Sequential Substitutions in a Nanobody Against a Hypothetical Protein

The target is a hypothetical protein, possibly one domain of a longer chain. Residues are numbered sequentially along each chain shown.

Target sequence: MKSDGYVKYVCDKCGKTAYVAAGDTEAREWFAVRRYSAGKATRIAEDVAPDIYELCSKCNASFTTFMQKDDASFEAWLKEVGQ

Starting nanobody sequence: QVQLVESGGGLVQPGGSLRLSCAASGSDFSLYSMGWYRQAPGKQRELVAHINSRGSTNYADSVKGRFTISRDNAKNTVYLQMNSLKPEDTAVYYCNELYIEFGNFIMYRINPEYSWGQGTQVTVSS

In silico complex, binder last:
């Protein structure tokens, strides 16, 4: 399929859709997230393809914040006594 | 949005040293694996060193023992200390983000080719 000089992006979290011209700086504001499941890790790892998600800049920032809070919550849990 | 500015290049004799700096603008700098790349005339851009968010480093075989990558997250800056420089190290040097790693997730820009700065020229000549 020949592109008309535009690439379509669709955010997997919020549904934002953009048609971005080749060379437009907006193209660098789209992100990929690869997810490797623990269930796949119990098999031959080099044969397991990750799930791939596409995020706009806003949802990427939200994802980043979510993952940092998850790390902080685990560290707090680790330091608790008698829980 | 990230903006990357490389500096510290110059002309140096074989055996000399240079220290490159890469100033990044962006709130996610401390999370990213950061890399130094180089591109000689007529050749493809190659990764020469990278450093993850926890400070762990990796080097191309051609620069191991001579180059040291480091970062200062408070200054949003990544450095490349280049010692024992050789004529084959002559290239334009670029920095860029590679990816963020969160457990079983790896996140990266889909089009990193649009993030390159102008680079900094390193010329090693006798």
């Amino acid at each position: 399929m020949k592109s008309d000089g535009y690439v379509k992006y669709v955010c997997d979290k919020c549904g934002k859709t953009a048609y971005v011209a080749a060379g437009d700086t907006e193209a660098r504001e789209w992100f990929a997230v690869r997810r490797y499941s623990a269930g796949k890790a119990t098999r031959i790892a080099e044969d397991v393809a990750p799930d791939i998600y596409e995020l706009c800049s806003k949802c990427n920032a939200s994802f980043t914040t979510f993952m940092q809070k998850d790390d902080a919550s685990f560290e707090a849990w680790l330091k608790e006594v008698g829980q | 949005q990230v903006q990357l500015v490389e500096s510290g290049g110059g002309l140096v004799q074989p055996g000399g040293s240079l220290r490159l700096s890469c100033a990044a603008s962006g709130s996610d700098f401390s999370l990213y694996s950061m890399g130094w790349y180089r591109q000689a005339p007529g050749k493809q851009r190659e990764l020469v060193a990278h450093i993850n968010s926890r400070g762990s480093t990796n080097y191309a075989d051609s620069v191991k023992g001579r180059f040291t990558i480091s970062r200062d997250n408070a200054k949003n800056t990544v450095y490349l200390q280049m010692n024992s420089l050789k004529p084959e190290d002559t290239a334009v040097y670029y920095c860029n983000e590679l990816y963020i790693e969160f457990g079983n997730f790896i996140m990266y820009r889909i089009n990193p080719e649009y993030s390159w700065g102008q680079g900094t020229q390193v010329t090693v000549s006798s």

Nothing here was measured in a binding experiment; the structures and the effects of each substitution are all outputs of a structure prediction model.

The first candidate carried I110K, in CDR3 of the binder. In the starting design, the parent here, I110 packed on target residues Y9, W30, F31, A32 and E54, and its backbone paired with that of W30. I110K was evaluated for its effect on binding to the target, and the predicted call is neutral, so the parent was kept. K110 held every one of those contacts and added a salt bridge to E54. The new charge pairing may roughly offset the loss of a fully hydrophobic side chain.

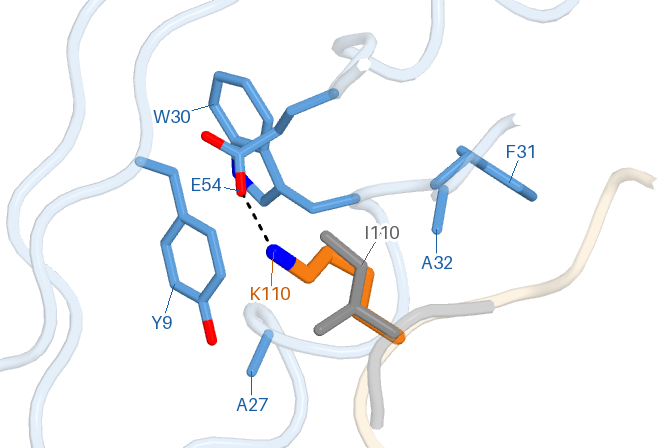
Close-up of I110K, with the old side chain in gray, the new one in orange and target residues, including Y9, W30 and E54, in blue. Throughout, dashed lines are the polar contacts of just the one model drawn; a bond that most other predictions lack is treated as absent in the text.

The next candidate joined two CDR3 substitutions, Y108K/R109D. Y108 paired backbone to backbone with target A32, packed on A32 and R34, and hydrogen bonded to R34. R109 formed a salt bridge with target E29, hydrogen bonded to the backbone of R28 and packed on F31. With Y108K/R109D in place, the binder appears to underperform the parent by a wide margin in the prediction, and the parent stayed. The model placed neither new side chain with confidence. A likely factor is that R109D puts a negative charge where a positive one had faced E29, though the two changes cannot be separated.

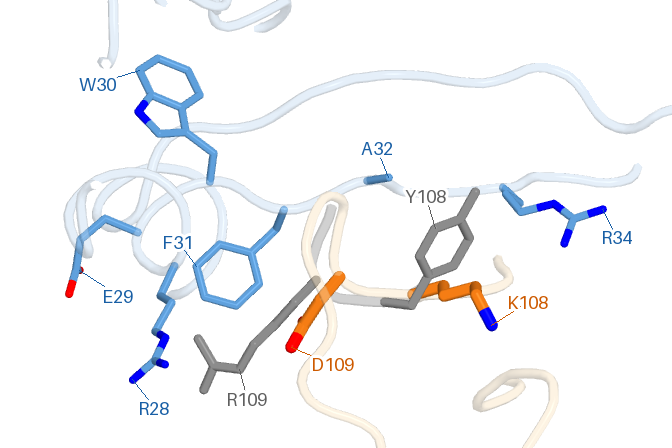
Close-up of Y108K/R109D, with target residues R28, E29, F31, A32 and R34 among those drawn.

I106V/Y108S returned to position 108 and paired it with a neighbor. I106 made a backbone pairing with target R34 and packed on Y36; Y108 had the contacts already described. I106V/Y108S may render the binder more potent than the parent at binding the target, a plain predicted gain, and this candidate became the new parent. V106 kept both of its contacts. S108 kept only the backbone pairing with A32, giving up the side chain's contacts with R34. The tyrosine side chain was apparently dispensable, but the contacts do not show why the pair improved the prediction, or which change mattered more.

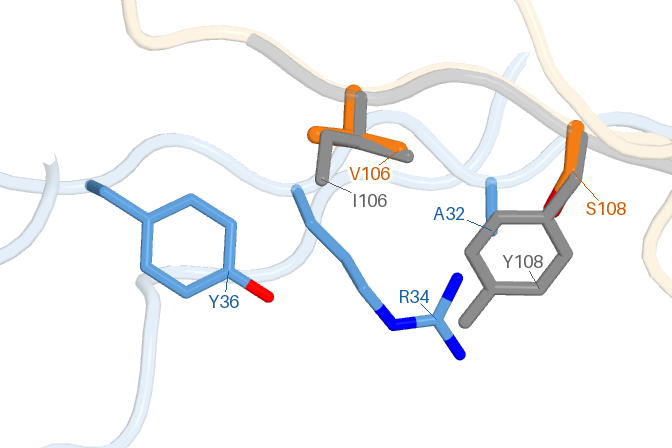
Close-up of I106V/Y108S, with target residues A32, R34 and Y36.

S108I/I110F placed larger hydrophobic side chains at two CDR3 positions. In the parent, S108 touched the target only through its backbone pairing with A32, while I110 kept its packing on Y9, W30, F31, A32 and E54 and its pairing with W30. The S108I/I110F variant was predicted to engage the target far less strongly than the parent did, and it was set aside. Both new residues retained the listed contacts of the old ones. The losses lay beside them: binder R109 gave up its salt bridge with E29, and N111 its hydrogen bonds to Y9 and the backbone of A27. The added bulk may have disturbed these neighbors.

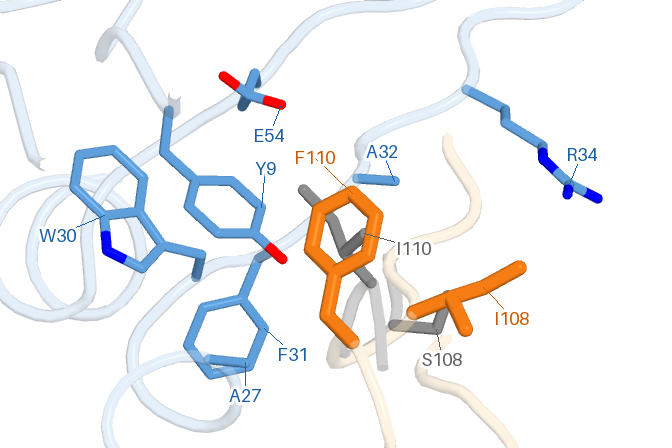
Close-up of S108I/I110F, with target residues Y9, W30, F31, A32 and E54 among those drawn.

N111K changed a CDR3 residue whose side chain hydrogen bonded to target Y9 and to the backbone of A27, and which also packed on A27. N111K was evaluated for its effect on binding to the target, and the predicted call is neutral; the parent was unchanged. K111 still packed on A27 but made neither hydrogen bond. Those two bonds may therefore contribute little, or other small shifts, such as Y114 now packing on target D24 and R28, may compensate.

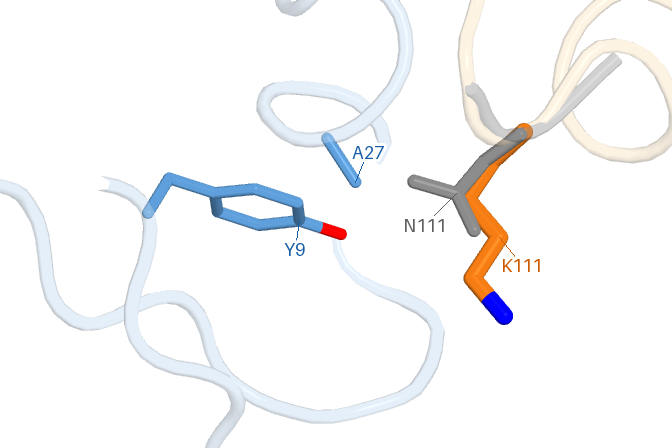
Close-up of N111K, with target residues Y9 and A27.

S108Y/I110R restored the original tyrosine at 108 and put a positive charge at 110. The parent's S108 offered only its backbone pairing with A32, and I110 its packing around W30 and its backbone pairing there. With S108Y/I110R in place, the binder appears to underperform the parent in the prediction, and the parent was retained. Y108 regained its contacts with R34, and R110 formed a salt bridge with E54, but binder R109 lost its own salt bridge with E29. That lost charge pairing may have outweighed the gains, although the result cannot be assigned to either substitution.

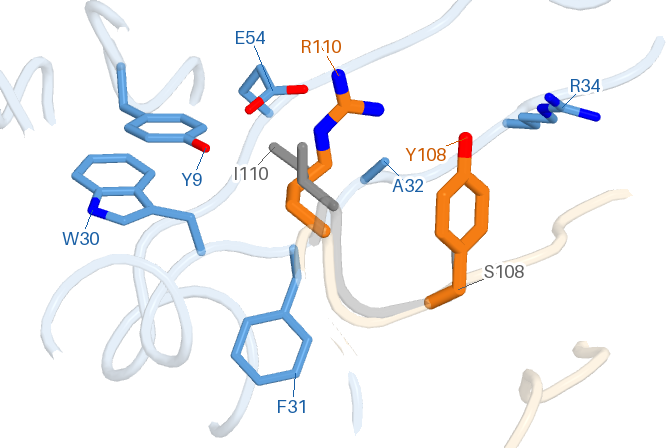
Close-up of S108Y/I110R, with target residues W30, A32, R34 and E54 among those drawn.

N104S shortened a polar CDR3 side chain. N104 paired backbone to backbone with target Y36, hydrogen bonded through its side chain to the Y36 backbone, and packed on Y36. N104S may render the binder less potent than the parent at binding the target, according to the model, and it was not adopted. S104 was drawn with all the same contacts, so they do not explain the drop. Serine is smaller, and may simply fill the site less well.

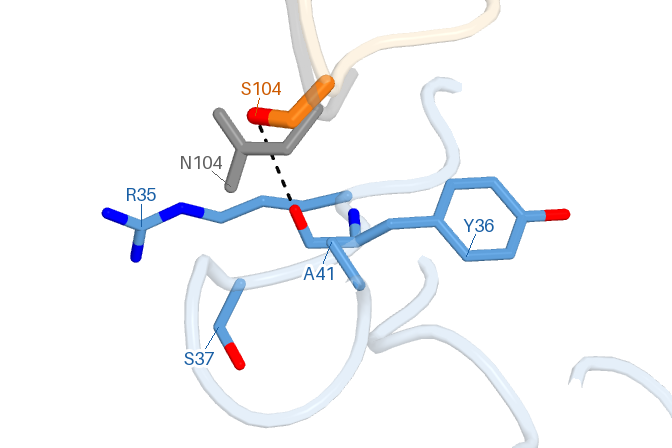
Close-up of N104S in this parent, with target residues R35, Y36, S37 and A41.

F102W exchanged one aromatic residue for another in CDR3. F102 packed on target F63, T64, M67 and Q68. The F102W variant was predicted to engage the target more strongly than the parent did, and it became the new parent, now carrying W102, V106 and S108. W102 packed on F66, M67 and D70 and hydrogen bonded to D71. Tryptophan is larger than phenylalanine and, unlike it, can hydrogen bond through its side chain, which probably suits this mixed greasy and acidic patch. In CDR1, S27 also gained a backbone hydrogen bond to Q68, and D28 and L31 now packed on T64.

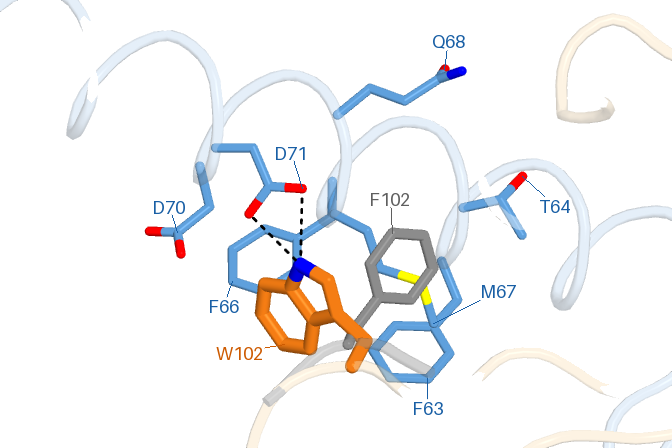
Close-up of F102W, with target residues F66, M67, D70 and D71 among those drawn.

I100L made a conservative change at a CDR3 residue that packed on target M67. I100L was evaluated for its effect on binding to the target, and the predicted call is strongly unfavorable; the parent stayed. L100 still packed on M67, while binder L31 lost its contact there. The two side chains are equally hydrophobic in broad terms and differ mainly in branching, so shape may matter, but the contacts do not account for so large a drop.

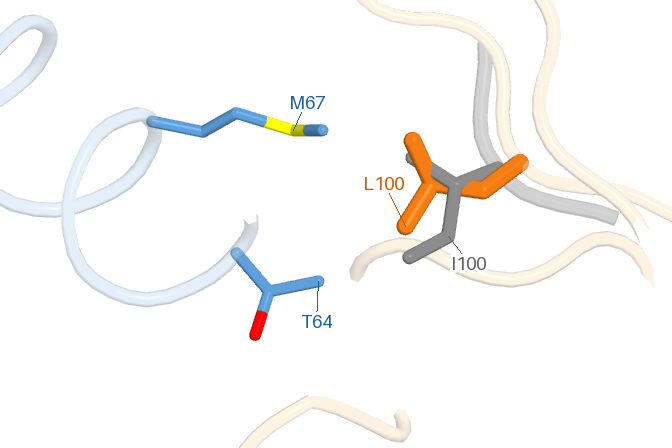
Close-up of I100L, with target residues T64 and M67.

W102Q replaced the newly introduced tryptophan, with its packing on F66, M67 and D70 and its hydrogen bond to D71. With W102Q in place, the binder appears to underperform the parent in the prediction, and W102 was kept. Q102 packed only on M67, and the CDR1 contacts of S27 with Q68 and D28 with T64 disappeared. Glutamine is polar but has no aromatic ring, so it probably cannot replace the broad packing.

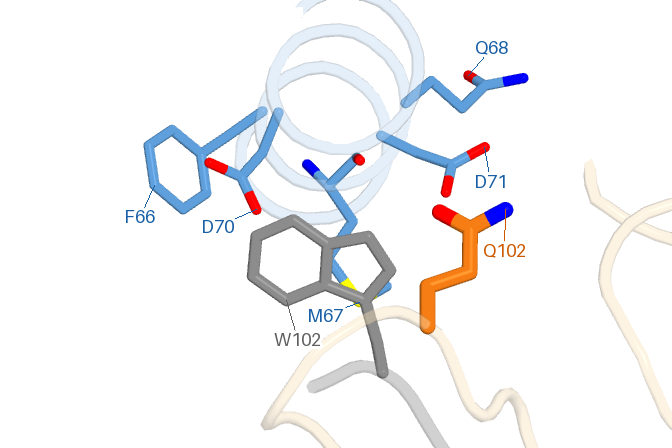
Close-up of W102Q, with target residues F66, M67, D70 and D71 among those drawn.

N104S was then tried again, now beside W102. N104 still had its backbone pairing, side-chain hydrogen bond and packing, all with Y36. N104S may render the binder far less potent than the parent at binding the target, by the model's estimate, and N104 remained. This time S104 kept only the backbone pairing. The shorter side chain probably reaches Y36 less reliably, which would fit both tests of this substitution.

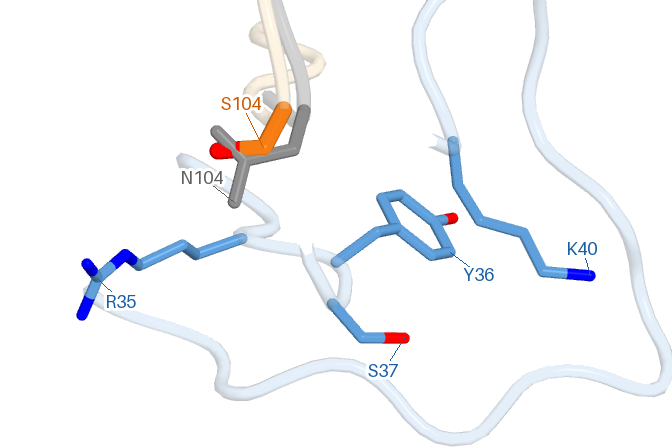
Close-up of N104S beside W102, with target residues R35, Y36, S37 and K40.

F105W/R109V altered two CDR3 residues. F105 packed on target V33, R35 and F63; R109 hydrogen bonded to the backbone of R28 and packed on F31. The F105W/R109V variant was predicted to engage the target far less strongly than the parent did, and it was dropped. W105 kept its packing and added Y53, while V109 packed on R28 and F31 without the hydrogen bond. Valine's side chain cannot form one, a plausible part of the loss, but the share due to F105W is unknown.

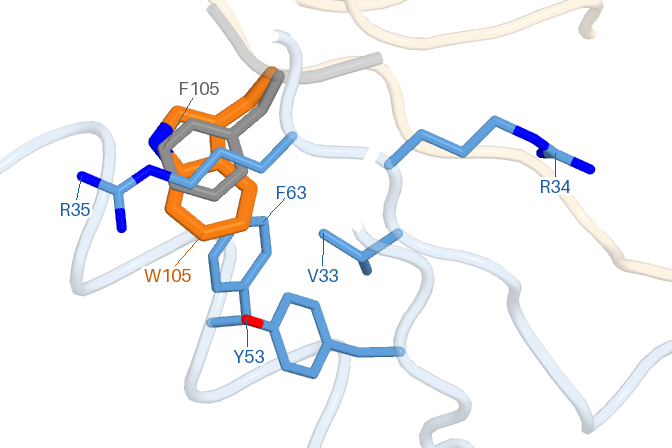
Close-up of F105W from the F105W/R109V candidate, with target residues V33, R35, Y53 and F63 among those drawn.

S30L/F105Q combined a CDR1 change with one in CDR3. S30 made only marginal contact with target Q68, whereas F105 packed on V33, R35 and F63. S30L/F105Q was evaluated for its effect on binding to the target, and the predicted call is strongly unfavorable, leaving the parent in place. L30 found no stable contact. Q105 hydrogen bonded to R35 but no longer packed on V33, so a polar side chain may suit this partly hydrophobic site poorly. The pair does not isolate that effect.

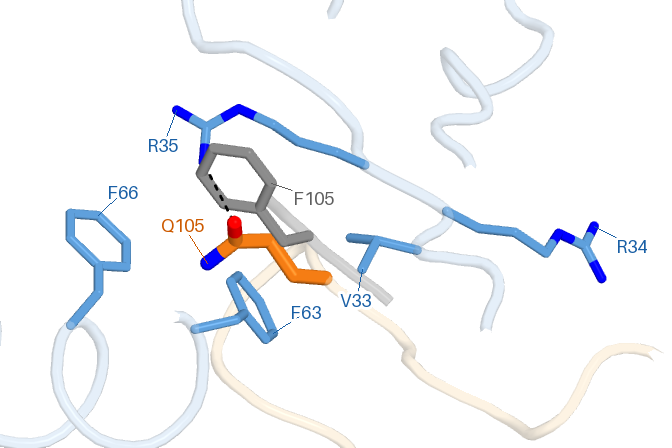
Close-up of F105Q from the S30L/F105Q candidate, with target residues V33, R35 and F63 among those drawn.

D28N removed a negative charge from CDR1, where D28 packed on target T64. With D28N in place, the binder appears to underperform the parent in the prediction, and D28 was retained. N28 made only a slight contact with T64, S27 lost its backbone hydrogen bond to Q68, and L31 lost M67. Asparagine is nearly the same size as aspartate, so the missing charge is the likeliest cause, though no charged partner appears among the contacts.

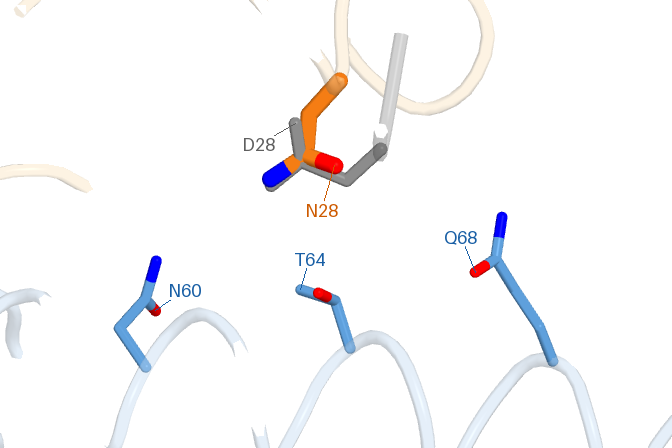
Close-up of D28N, with target residues N60, T64 and Q68.

N104F put a large hydrophobic ring where N104 had bonded to and packed on Y36. N104F may render the binder far less potent than the parent at binding the target, the model suggests, and N104 again stayed. F104 kept the backbone pairing and packed on Y36 and A38, but lost the side-chain hydrogen bond to the Y36 backbone. Phenylalanine's side chain cannot make such a bond, and the extra packing evidently did not compensate.

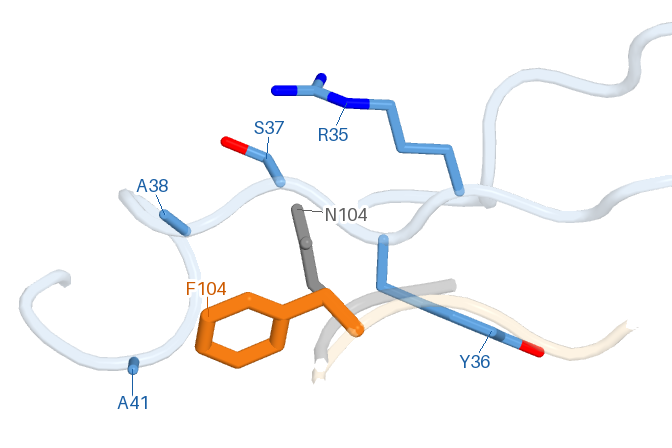
Close-up of N104F, with target residues Y36 and A38 among those drawn.

S30D added a negative charge in CDR1, at the serine that only grazed Q68. The S30D variant was predicted to engage the target less strongly than the parent did, and the parent was kept. D30 touched Q68 just as lightly, while S27 lost its backbone hydrogen bond to Q68 and L31 its packing on M67. The added charge may unsettle this loop, but the direct contacts of position 30 give little explanation.

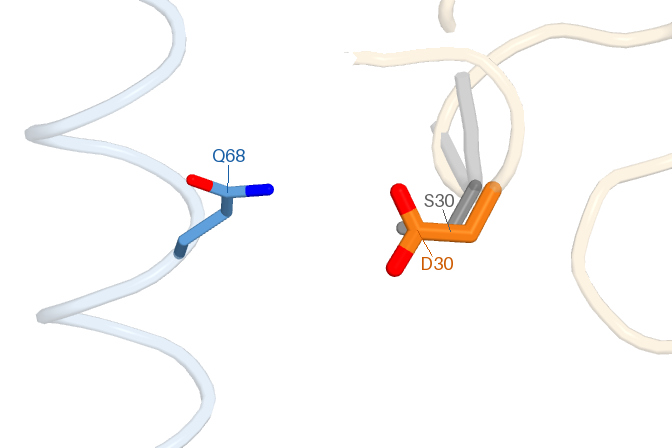
Close-up of S30D, with target residue Q68.

The best design overall therefore carries F102W/I106V/Y108S and is predicted to bind far better than the starting nanobody, with moderate confidence in its modelled interface.

Final nanobody sequence: QVQLVESGGGLVQPGGSLRLSCAASGSDFSLYSMGWYRQAPGKQRELVAHINSRGSTNYADSVKGRFTISRDNAKNTVYLQMNSLKPEDTAVYYCNELYIEWGNFVMSRINPEYSWGQGTQVTVSS

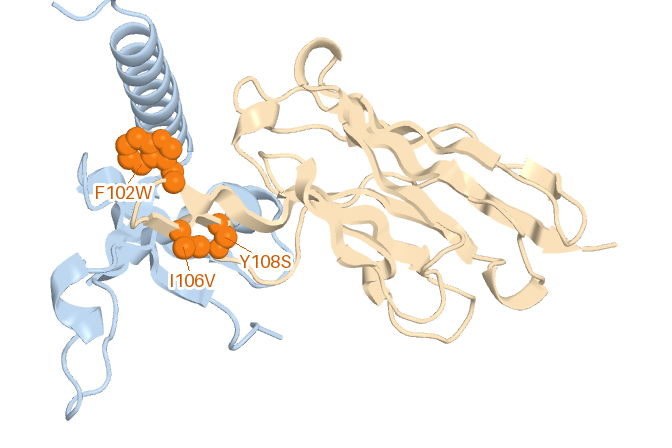
The whole final complex, with the target in pale blue, the binder in pale orange, and the side chains that differ from the start as orange spheres.

For this target, the predictions favor a binder whose CDR3 pairs along the backbone of A32, R34 and Y36, with side chains chosen position by position. Position 102 wants a large aromatic, best a tryptophan that can also hydrogen bond near D71; glutamine fell short. Position 104 wants asparagine, since both serine and phenylalanine lowered the prediction. At 108, small serine did better within its pair than tyrosine, and the bulkier or charged alternatives all came in losing pairs. Position 110 accepts isoleucine or lysine beside W30 and E54, while 111 tolerates asparagine or lysine. Isoleucine at 100 and aspartate at 28 are best left alone, as is serine at 30, although leucine there was tested only in a pair. Keeping phenylalanine at 105 and arginine at 109 is also prudent, but their replacements were never tested singly. Above all, avoid judging a substitution by its own contacts alone: several kept theirs and were still predicted to weaken binding.